Designing a minibinder against a Rikenellaceae helix-turn-helix protein

A methionine lay amid valines and isoleucines in a helical stretch near the end of the target, forming a greasy surface edged by acidic side chains. The target was a Cro/C1-type helix-turn-helix DNA-binding protein from Rikenellaceae, possibly just one domain of it, and the binder had 67 residues in three helices.

Target: MLKMNISRVLALKGIDNAYTYLKKHGYKHTKAYYLSRSLTQKIDVNDLERICLKLNCTPNDLFEWTPSKPENDIDGHALQSIRRKDAAVGLVKLVQGLPVEQMDEIEKMILEKVRKTAKVKEE

Starting binder: SDFIDKVNIMSFDDLIRLKQKLKRQLKRAKRKAKKNGSKKIRRKIKRLRKEIRQTFIAILDSLIRQA

Here is the predicted structure of the unmutated complex.
């Protein structure tokens, strides 16, 4: 099943309550409820663009896929690239609970890992 | 608009610079609080801590999307 999960994108930005965020940003109750619960079945492409501009994301960031049947879980299929894991959401939640003074060490570790991966170099 | 909306659209390099600026402001505010722990300086420290955290979360988001 393919889902538009705005709550996941907002959680990665440190926003815990998607419904409240959407209401503050001009969405009425029903639309904010459907968007925040990943219940939206149809979306206007202009609305999709507005959401992406507001959240500084792409449509790819908003969508996630889980195979509806075992037969659809095909190795190498392009949809595999949007099977989401919530480890990044968990990291953001940990950071929200940490004293600012401890963040420097965490930041350094993360930036070193990113630099090593990007360089594709030994050691 | 609020601080989260501001940092959400900033580039990685601008976020790094903002975080360092906020950390310097926090260090100065902590020194002032040792001399005079007024309510005003305590509110400023609380705001700066919140803004630093929000900026760091925006840095993480930027790294995730660049990878």
């Amino acid at each position: 099943m393919l889902k538009m999960n705005i709550s996941r994108v907002l959680a990665l930005k440190g926003i815990d309550n998607a419904y409240t965020y959407l209401k503050k940003h001009g969405y009425k109750h029903t639309k904010a409820y459907y968007l925040s619960r990943s219940l939206t079945q149809k979306i206007d492409v202009n609305d999709l663009e507005r959401i992406c501009l507001k959240l500084n994301c792409t449509p790819n960031d908003l969508f996630e896929w889980t195979p509806s049947k075992p037969e659809n879980d095909i190795d190498g299929h392009a949809l595999q690239s949007i099977r989401r894991k919530d480890a990044a959401v968990g990291l953001v939640k940990l950071v929200q609970g940490l004293p600012v003074e401890q963040m420097d060490e965490i930041e350094k570790m993360i930036l070193e890992k990113v630099r090593k991966t990007a360089k594709v170099k030994e050691e | 608009s609020d601080f989260i909306d501001k940092v959400n659209i900033m580039s990685f390099d601008d976020l790094i610079r903002l975080k360092q600026k906020l950390k310097r402001q926090l260090k100065r505010a902590k020194r002032k609080a040792k001399k005079n722990g007024s309510k005003k300086i305590r509110r400023k420290i609380k705001r700066l801590r919140k803004e630093i955290r929000q900026t760091f979360i925006a840095i993480l988001d930027s790294l995730i999307r660049q990878a």

All structures and binding outcomes here were estimated by computation, and none was measured. Each design was built on the best so far, called the reference, and compared with it. Edited residues always belong to the binder, and the partners they touch to the target.

Design 1. Asp5Leu, in helix 1, replaced a residue bonded to the target's Tyr21, His25 and Lys54. In helix 3, Arg53Trp replaced a hydrogen-bond donor to the Val95, Gln96 and Leu98 backbone, and Phe56Trp enlarged a ring lying against Val95, Met103, Ile106 and Glu107. The binder was predicted to be looser than the reference. No reliable placement emerged, so lost polar bonds and excess bulk were only suspects.

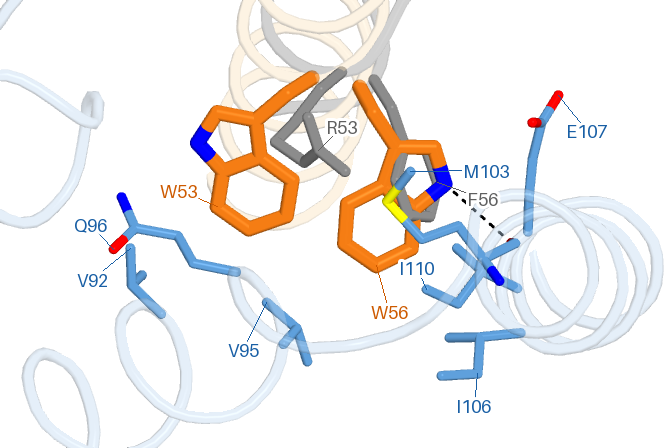
Arg53Trp and Phe56Trp near Gln96, Met103 and Ile106, with old side chains gray, new ones orange and target residues blue. The close-ups each come from a single predicted structure, whose polar contacts are dashed; the description keeps to bonds found in a majority of the models.

Design 2. Arg53Gln shortened the backbone-binding arginine, while Leu63Tyr and Ile64Ser changed helix 3 residues that met Val114 and grazed Ala88, respectively. The computed effect on binding was neutral, and the reference stayed. Gln53 held the Gln96 backbone alone, Tyr63 added Ile110, and the binder's salt bridges to Glu101 disappeared. Nonpolar gains may have offset polar losses.

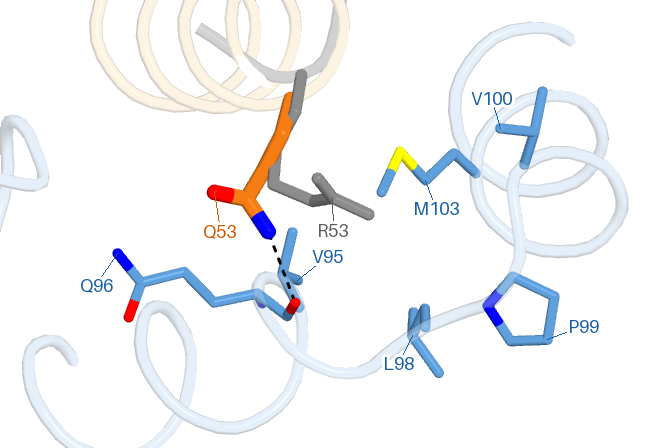
Arg53Gln beside target Val95, Gln96, Leu98 and Met103.

Design 3. Asp5Leu was combined with Phe56Leu, which removed the ring beside Met103, and Asn8Val, which replaced a helix 1 amide bonded to Lys13 and the Lys54 and Leu55 backbone. Binding dropped, per the model. The complex could not be modelled with confidence, perhaps because leucine and valine side chains cannot form hydrogen bonds.

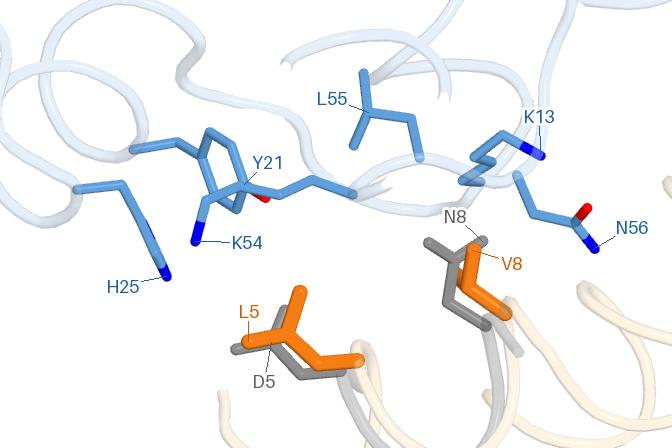
Asn8Val and Asp5Leu near target Lys13, Tyr21, His25 and Lys54.

Design 4. Asn8Tyr put a ring in place of that amide, Leu26Ile altered a helix 2 residue skimming Val100, and Arg53Asn shortened the side chain reaching the Gln96 backbone. The variant was expected to bind less strongly than the reference. Its position on the target was uncertain; asparagine may have been too short, or tyrosine too large.

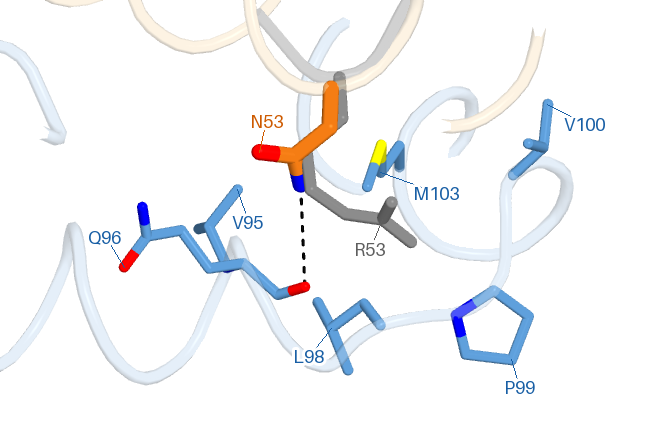
Arg53Asn with target Val95, Gln96 and Leu98.

Design 5. Ile9Phe in helix 1 and Ile16Met in helix 2 changed residues that only brushed Asn56 and Glu107, respectively, and Arg53Lys exchanged the cation at the Gln96 backbone. Judged against the reference, these edits conferred greatly improved predicted binding, and all were carried forward. Phe9 settled against Asn56 and Met16 against Glu107, while Lys53 still bonded to the Gln96 and Leu98 backbone. Firming up marginal contacts plausibly helped, although no edit could be credited alone.

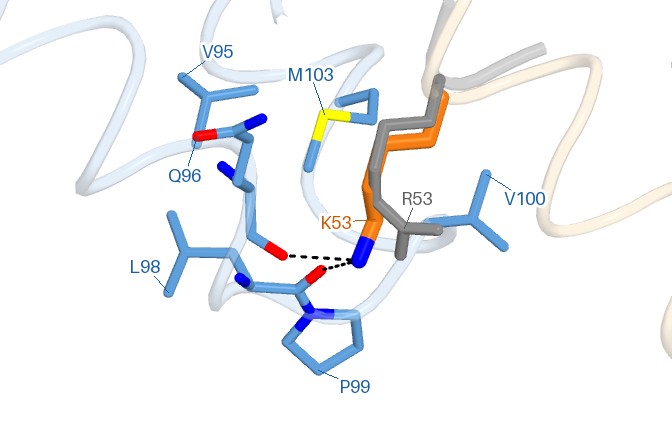
Arg53Lys beside target Gln96, Leu98 and Met103.

Design 6. In helix 2, Phe12Ala removed a ring grazing Leu111, and Lys19Ala removed the salt-bridge partner of Glu107. Arg49Asn replaced a helix 3 residue that touched Val100 and paired with Glu101. The binder came out looser than the reference in the prediction. Neither alanine reached the target, and Asn49 kept only Val100. Less coverage of this acid-edged surface was a likely cost.

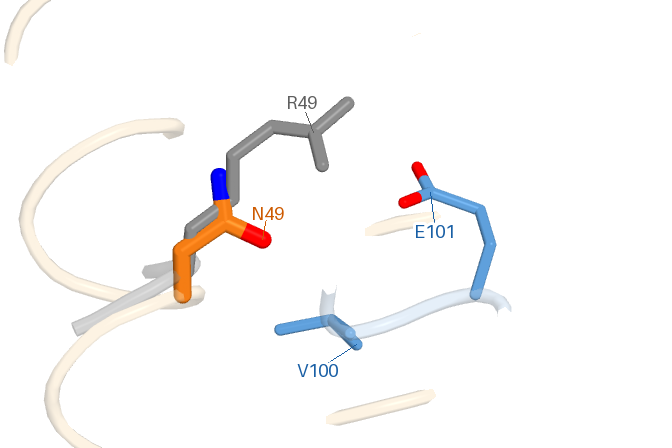
Arg49Asn next to target Val100 and Glu101.

Design 7. Phe12Met and Leu63Tyr changed residues bordering Leu111, and Lys53Met removed the amine bonded to the Gln96 and Leu98 backbone. The computed call on binding was unfavorable. Tyr63 spread over Ile110, Leu111 and Val114, but Met12 lost touch. Met53 lay against Gln96 and Met103 without hydrogen bonds, suggesting that nonpolar contact was a poor substitute for a donor to backbone carbonyls.

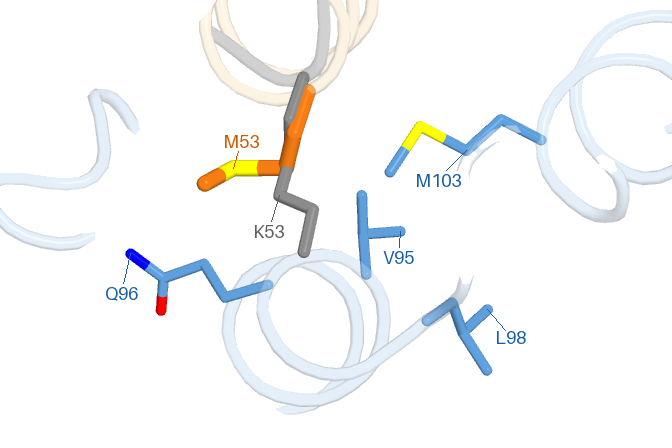
Lys53Met with target Gln96, Leu98 and Met103.

Design 8. Asp2Asn in helix 1, Lys23Tyr in helix 2 and Arg49Ala neutralized residues paired with Lys24, Asp104 and Glu101, respectively. Modelled binding fell. Asn2 lost contact, Ala49 touched only Val100, and Tyr23 rested on Asp104 while bonding to the Val100 backbone. That new bond apparently did not repay the lost charge pairs.

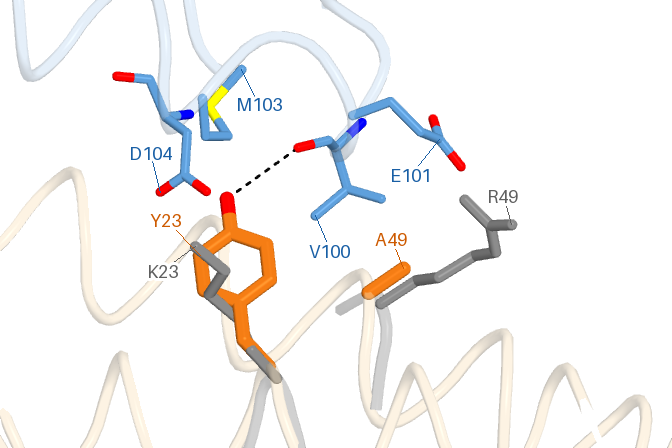
Lys23Tyr and Arg49Ala near target Val100, Glu101 and Asp104.

Design 9. Lys30Met in helix 2 and Arg49Lys changed the partners of Glu101, and Phe56Leu removed the ring spanning Val95, Met103, Ile106 and Glu107. The variant was predicted to bind far less strongly than the reference. Neither Met30 nor Lys49 paired with Glu101, and Leu56 retained only Met103. Losing charge pairing and nonpolar coverage together may have explained the size of the fall.

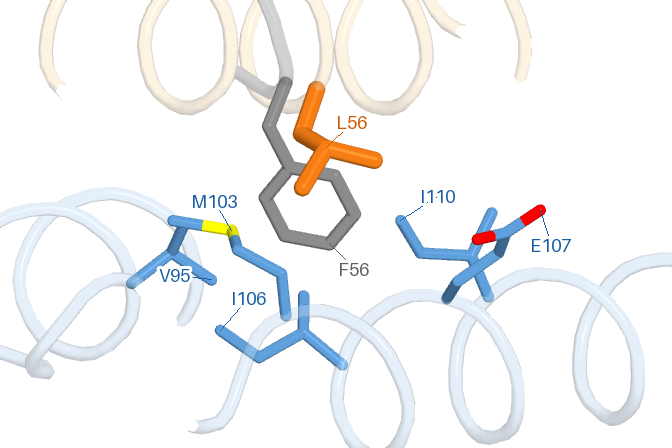
Phe56Leu among target Val95, Met103, Ile106 and Glu107.

Design 10. Lys32Arg changed a helix 2 residue away from the interface, Arg49Lys changed a partner of Val100 and Glu101, and Lys53Arg restored the original residue at the Gln96 and Leu98 backbone. Relative to the reference, they conferred diminished computed binding. Arg53 kept the backbone bonds and added Met103, while Lys49 missed Glu101. Preserving every charge was not enough, and the contacts gave no clear culprit.

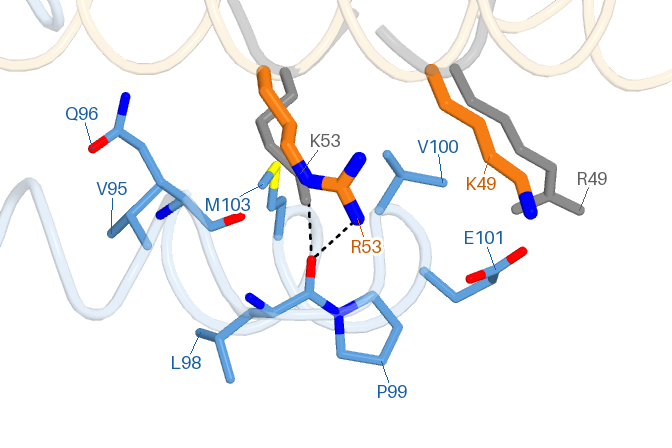
Lys53Arg and Arg49Lys near target Gln96, Leu98, Val100 and Glu101.

Design 11. Phe9Tyr added a hydroxyl to the ring against Asn56, Lys23Ala removed the partner of Asp104, and Leu60Ile reshaped a helix 3 residue grazing Val95 and Ile110. The prediction was a much looser binder. Tyr9 bonded to the target's Leu53 and Lys54 backbone, Ile60 remained marginal, and Ala23 touched nothing. The lost salt bridge was a plausible cause, as was the cost of stripping water from the hydroxyl.

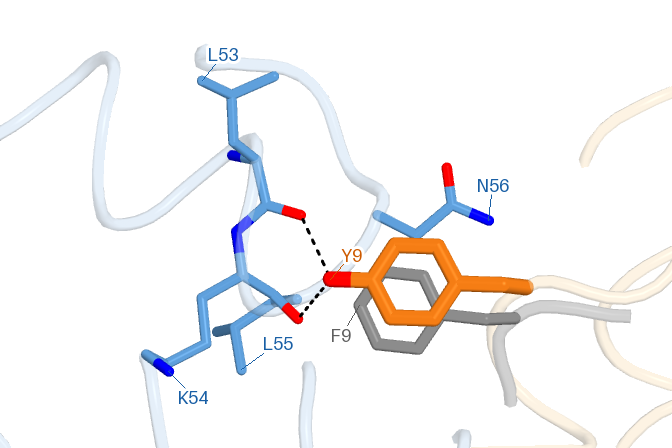
Phe9Tyr beside target Leu53, Lys54 and Asn56.

Design 12. Lys53Glu reversed the charge at the Gln96 and Leu98 backbone, while Leu60Phe and Leu63Phe enlarged residues near Ile110 and Leu111, respectively. The predicted effect on binding was unfavorable. Both rings gained nonpolar partners, but Glu53 bonded to the Gly97 backbone instead, and the binder's Arg49 lost Val100 and Glu101. A carboxylate cannot donate to carbonyls, which may have outweighed the added packing.

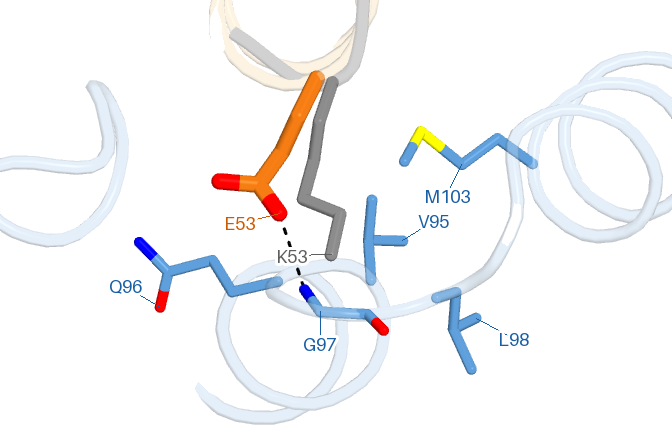
Lys53Glu with target Gln96, Gly97 and Leu98.

Design 13. Asp5Gln replaced the acid bonded to Tyr21 and His25, Lys23Arg changed the partner of Asp104, and Ile52Gln made a helix 3 contact with Val100 polar. Binding dropped sharply, per the model. No dependable arrangement was found. Every design lacking Asp5 shared that result, hinting that it was an anchor, though it was never edited alone.

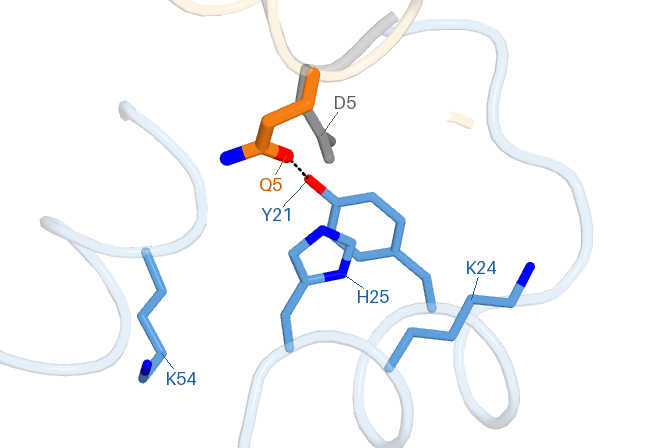
Asp5Gln near target Tyr21, His25 and Lys54.

Design 14. Asp2Asn neutralized the partner of Lys24, Asn8Thr changed the residue against Lys13 and Asn56, and Met16Val shortened the side chain on Glu107. The variant was computed to bind far less strongly than the reference. Thr8 kept those contacts, but Asn2 and Val16 lost theirs. Charge at position 2 and reach at position 16 may both have mattered.

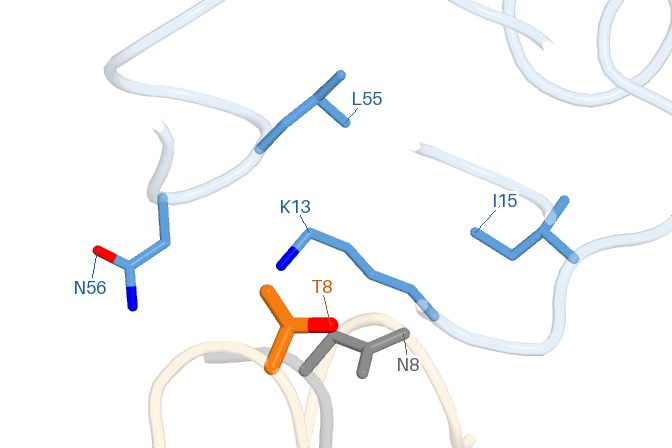
Asn8Thr beside target Lys13, Leu55 and Asn56.

Design 15. Lys19His replaced the salt-bridge partner of Glu107, Ile59Met changed a helix 3 residue with no stable contact, and Leu60Ile altered the one skimming Val95 and Ile110. Against the reference, the set conferred improved predicted binding and was kept. His19 hydrogen-bonded to Glu107, which also paired with the binder's Lys23. Met59 reached Leu111, and Ile60 met Ile110 and Val114. Fuller coverage of this nonpolar face probably helped, and Ile60 had evidently not been enough to explain design 11 regardless of context.

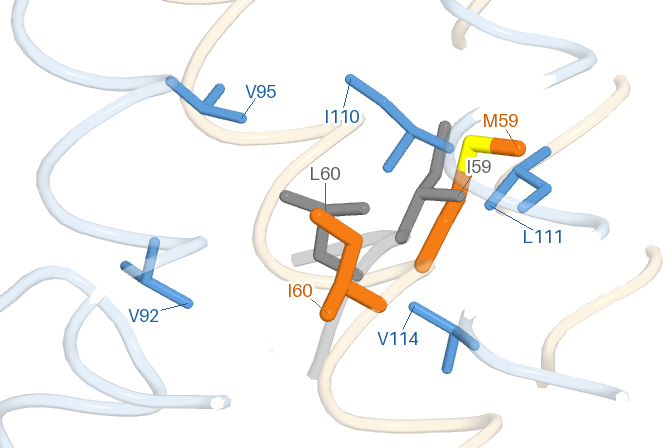
Leu60Ile and Ile59Met against target Ile110, Leu111 and Val114.

Design 16. Asn8Met replaced the amide bonded to Lys13 and the Leu55 backbone, Arg49Glu reversed the charge facing Glu101, and Phe56Trp enlarged the ring lying between Val95 and Leu111. The modelled binder was looser than the reference. Met8 lost the side-chain hydrogen bonds, Glu49 kept only Val100, and Trp56 lost Leu111, as did the binder's Leu63. Repulsion from Glu101 and crowding by tryptophan were both possible.

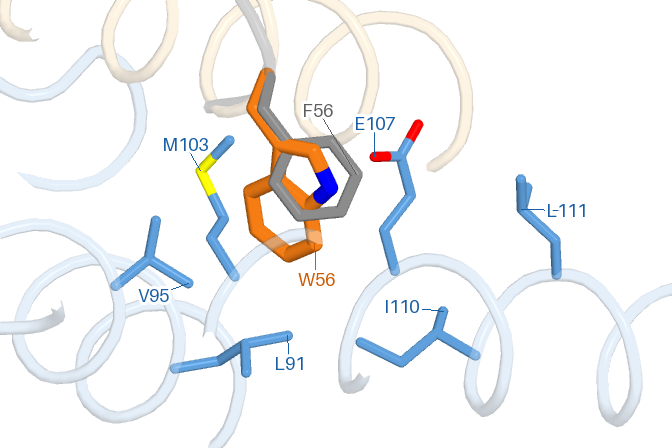
Phe56Trp among target Val95, Met103, Ile110 and Leu111.

Design 17. Phe56Val shrank that same ring, Leu63Val shortened a residue touching Leu111, Val114 and Arg115, and Ala67Gln changed the terminal residue beside Ala118. The computed call was favorable, and this became the reference. Val56 touched Met103 and Ile106, Val63 kept Val114, and Gln67 had no lasting partner. Elsewhere, the binder's Phe12 gained Ile110 and its His19 gained Met103. Smaller side chains may have let helix 2 settle closer, but the contacts did not explain why valine fared better at 56 than leucine had.

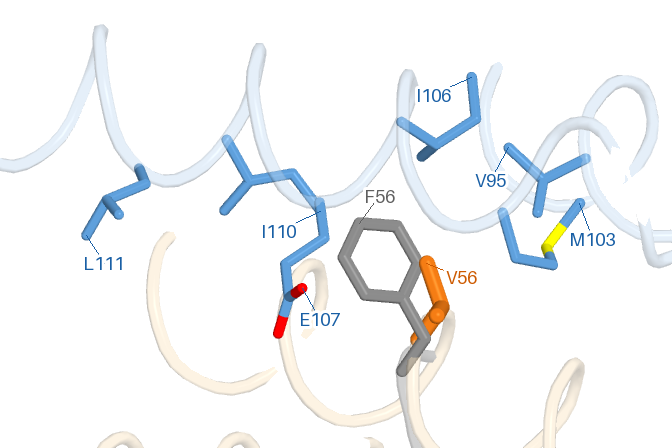
Phe56Val with target Met103, Ile106 and Ile110.

Design 18. Arg49Lys changed a residue by now touching only Val100. Later in helix 3, Asp61Asn neutralized the partner of Lys13, and Ser62Trp enlarged a residue that made no contact. Binding rose, per the model, and the edits were retained. Asn61 bonded to the target's Leu12 backbone, Trp62 covered Val114, and the binder's Val63 shifted to Lys113. These contacts may have supplied the gain, while Lys49, unlike in designs 9 and 10, had no salt bridge to forfeit.

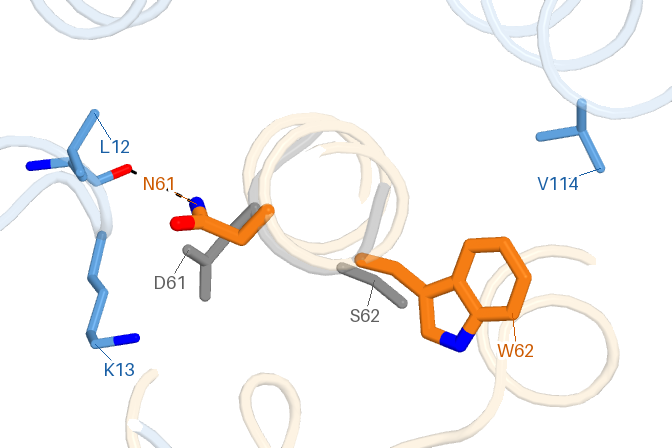
Asp61Asn and Ser62Trp with target Leu12, Lys13 and Val114.

Design 18 was the best overall, combining the edits of designs 5, 15, 17 and 18. Its predicted binding was far better than the start's, and its interface was modelled confidently.

Final binder: SDFIDKVNFMSFDDLMRLHQKLKRQLKRAKRKAKKNGSKKIRRKIKRLKKEIKQTVIAMINWVIRQQ

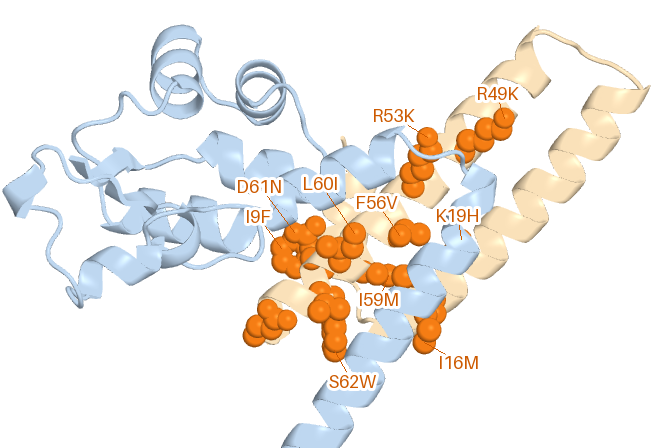
The final complex, with the target pale blue, the binder pale orange and side chains differing from the start as orange spheres.

Because edits always came in groups, the preferences of this target remained inferences. On helix 1, the predictions favored Asp5 and Asn8 as polar partners for the target's Tyr21, His25 and Lys13, with Phe9 against Asn56 and Asp2 retained. On helix 2, they favored Lys23 and Lys30 opposite Asp104 and Glu101, and His19 at Glu107. Position 53 did best with lysine donating to the Gln96 and Leu98 backbone, and Asn61 suited the Leu12 backbone.

The target's greasy surface from Val92 through Met103 to Val114 was best covered by the binder's Phe12, Met16, Ile52, Val56, Ile57, Met59, Ile60 and Trp62, with small branched residues at 56 and 60 and the tryptophan toward the edge. The predictions disfavored designs that replaced Asp5, Asn8 or Lys23, put acids at 49 or 53, made 53 nonpolar, or placed tryptophan or leucine at 56.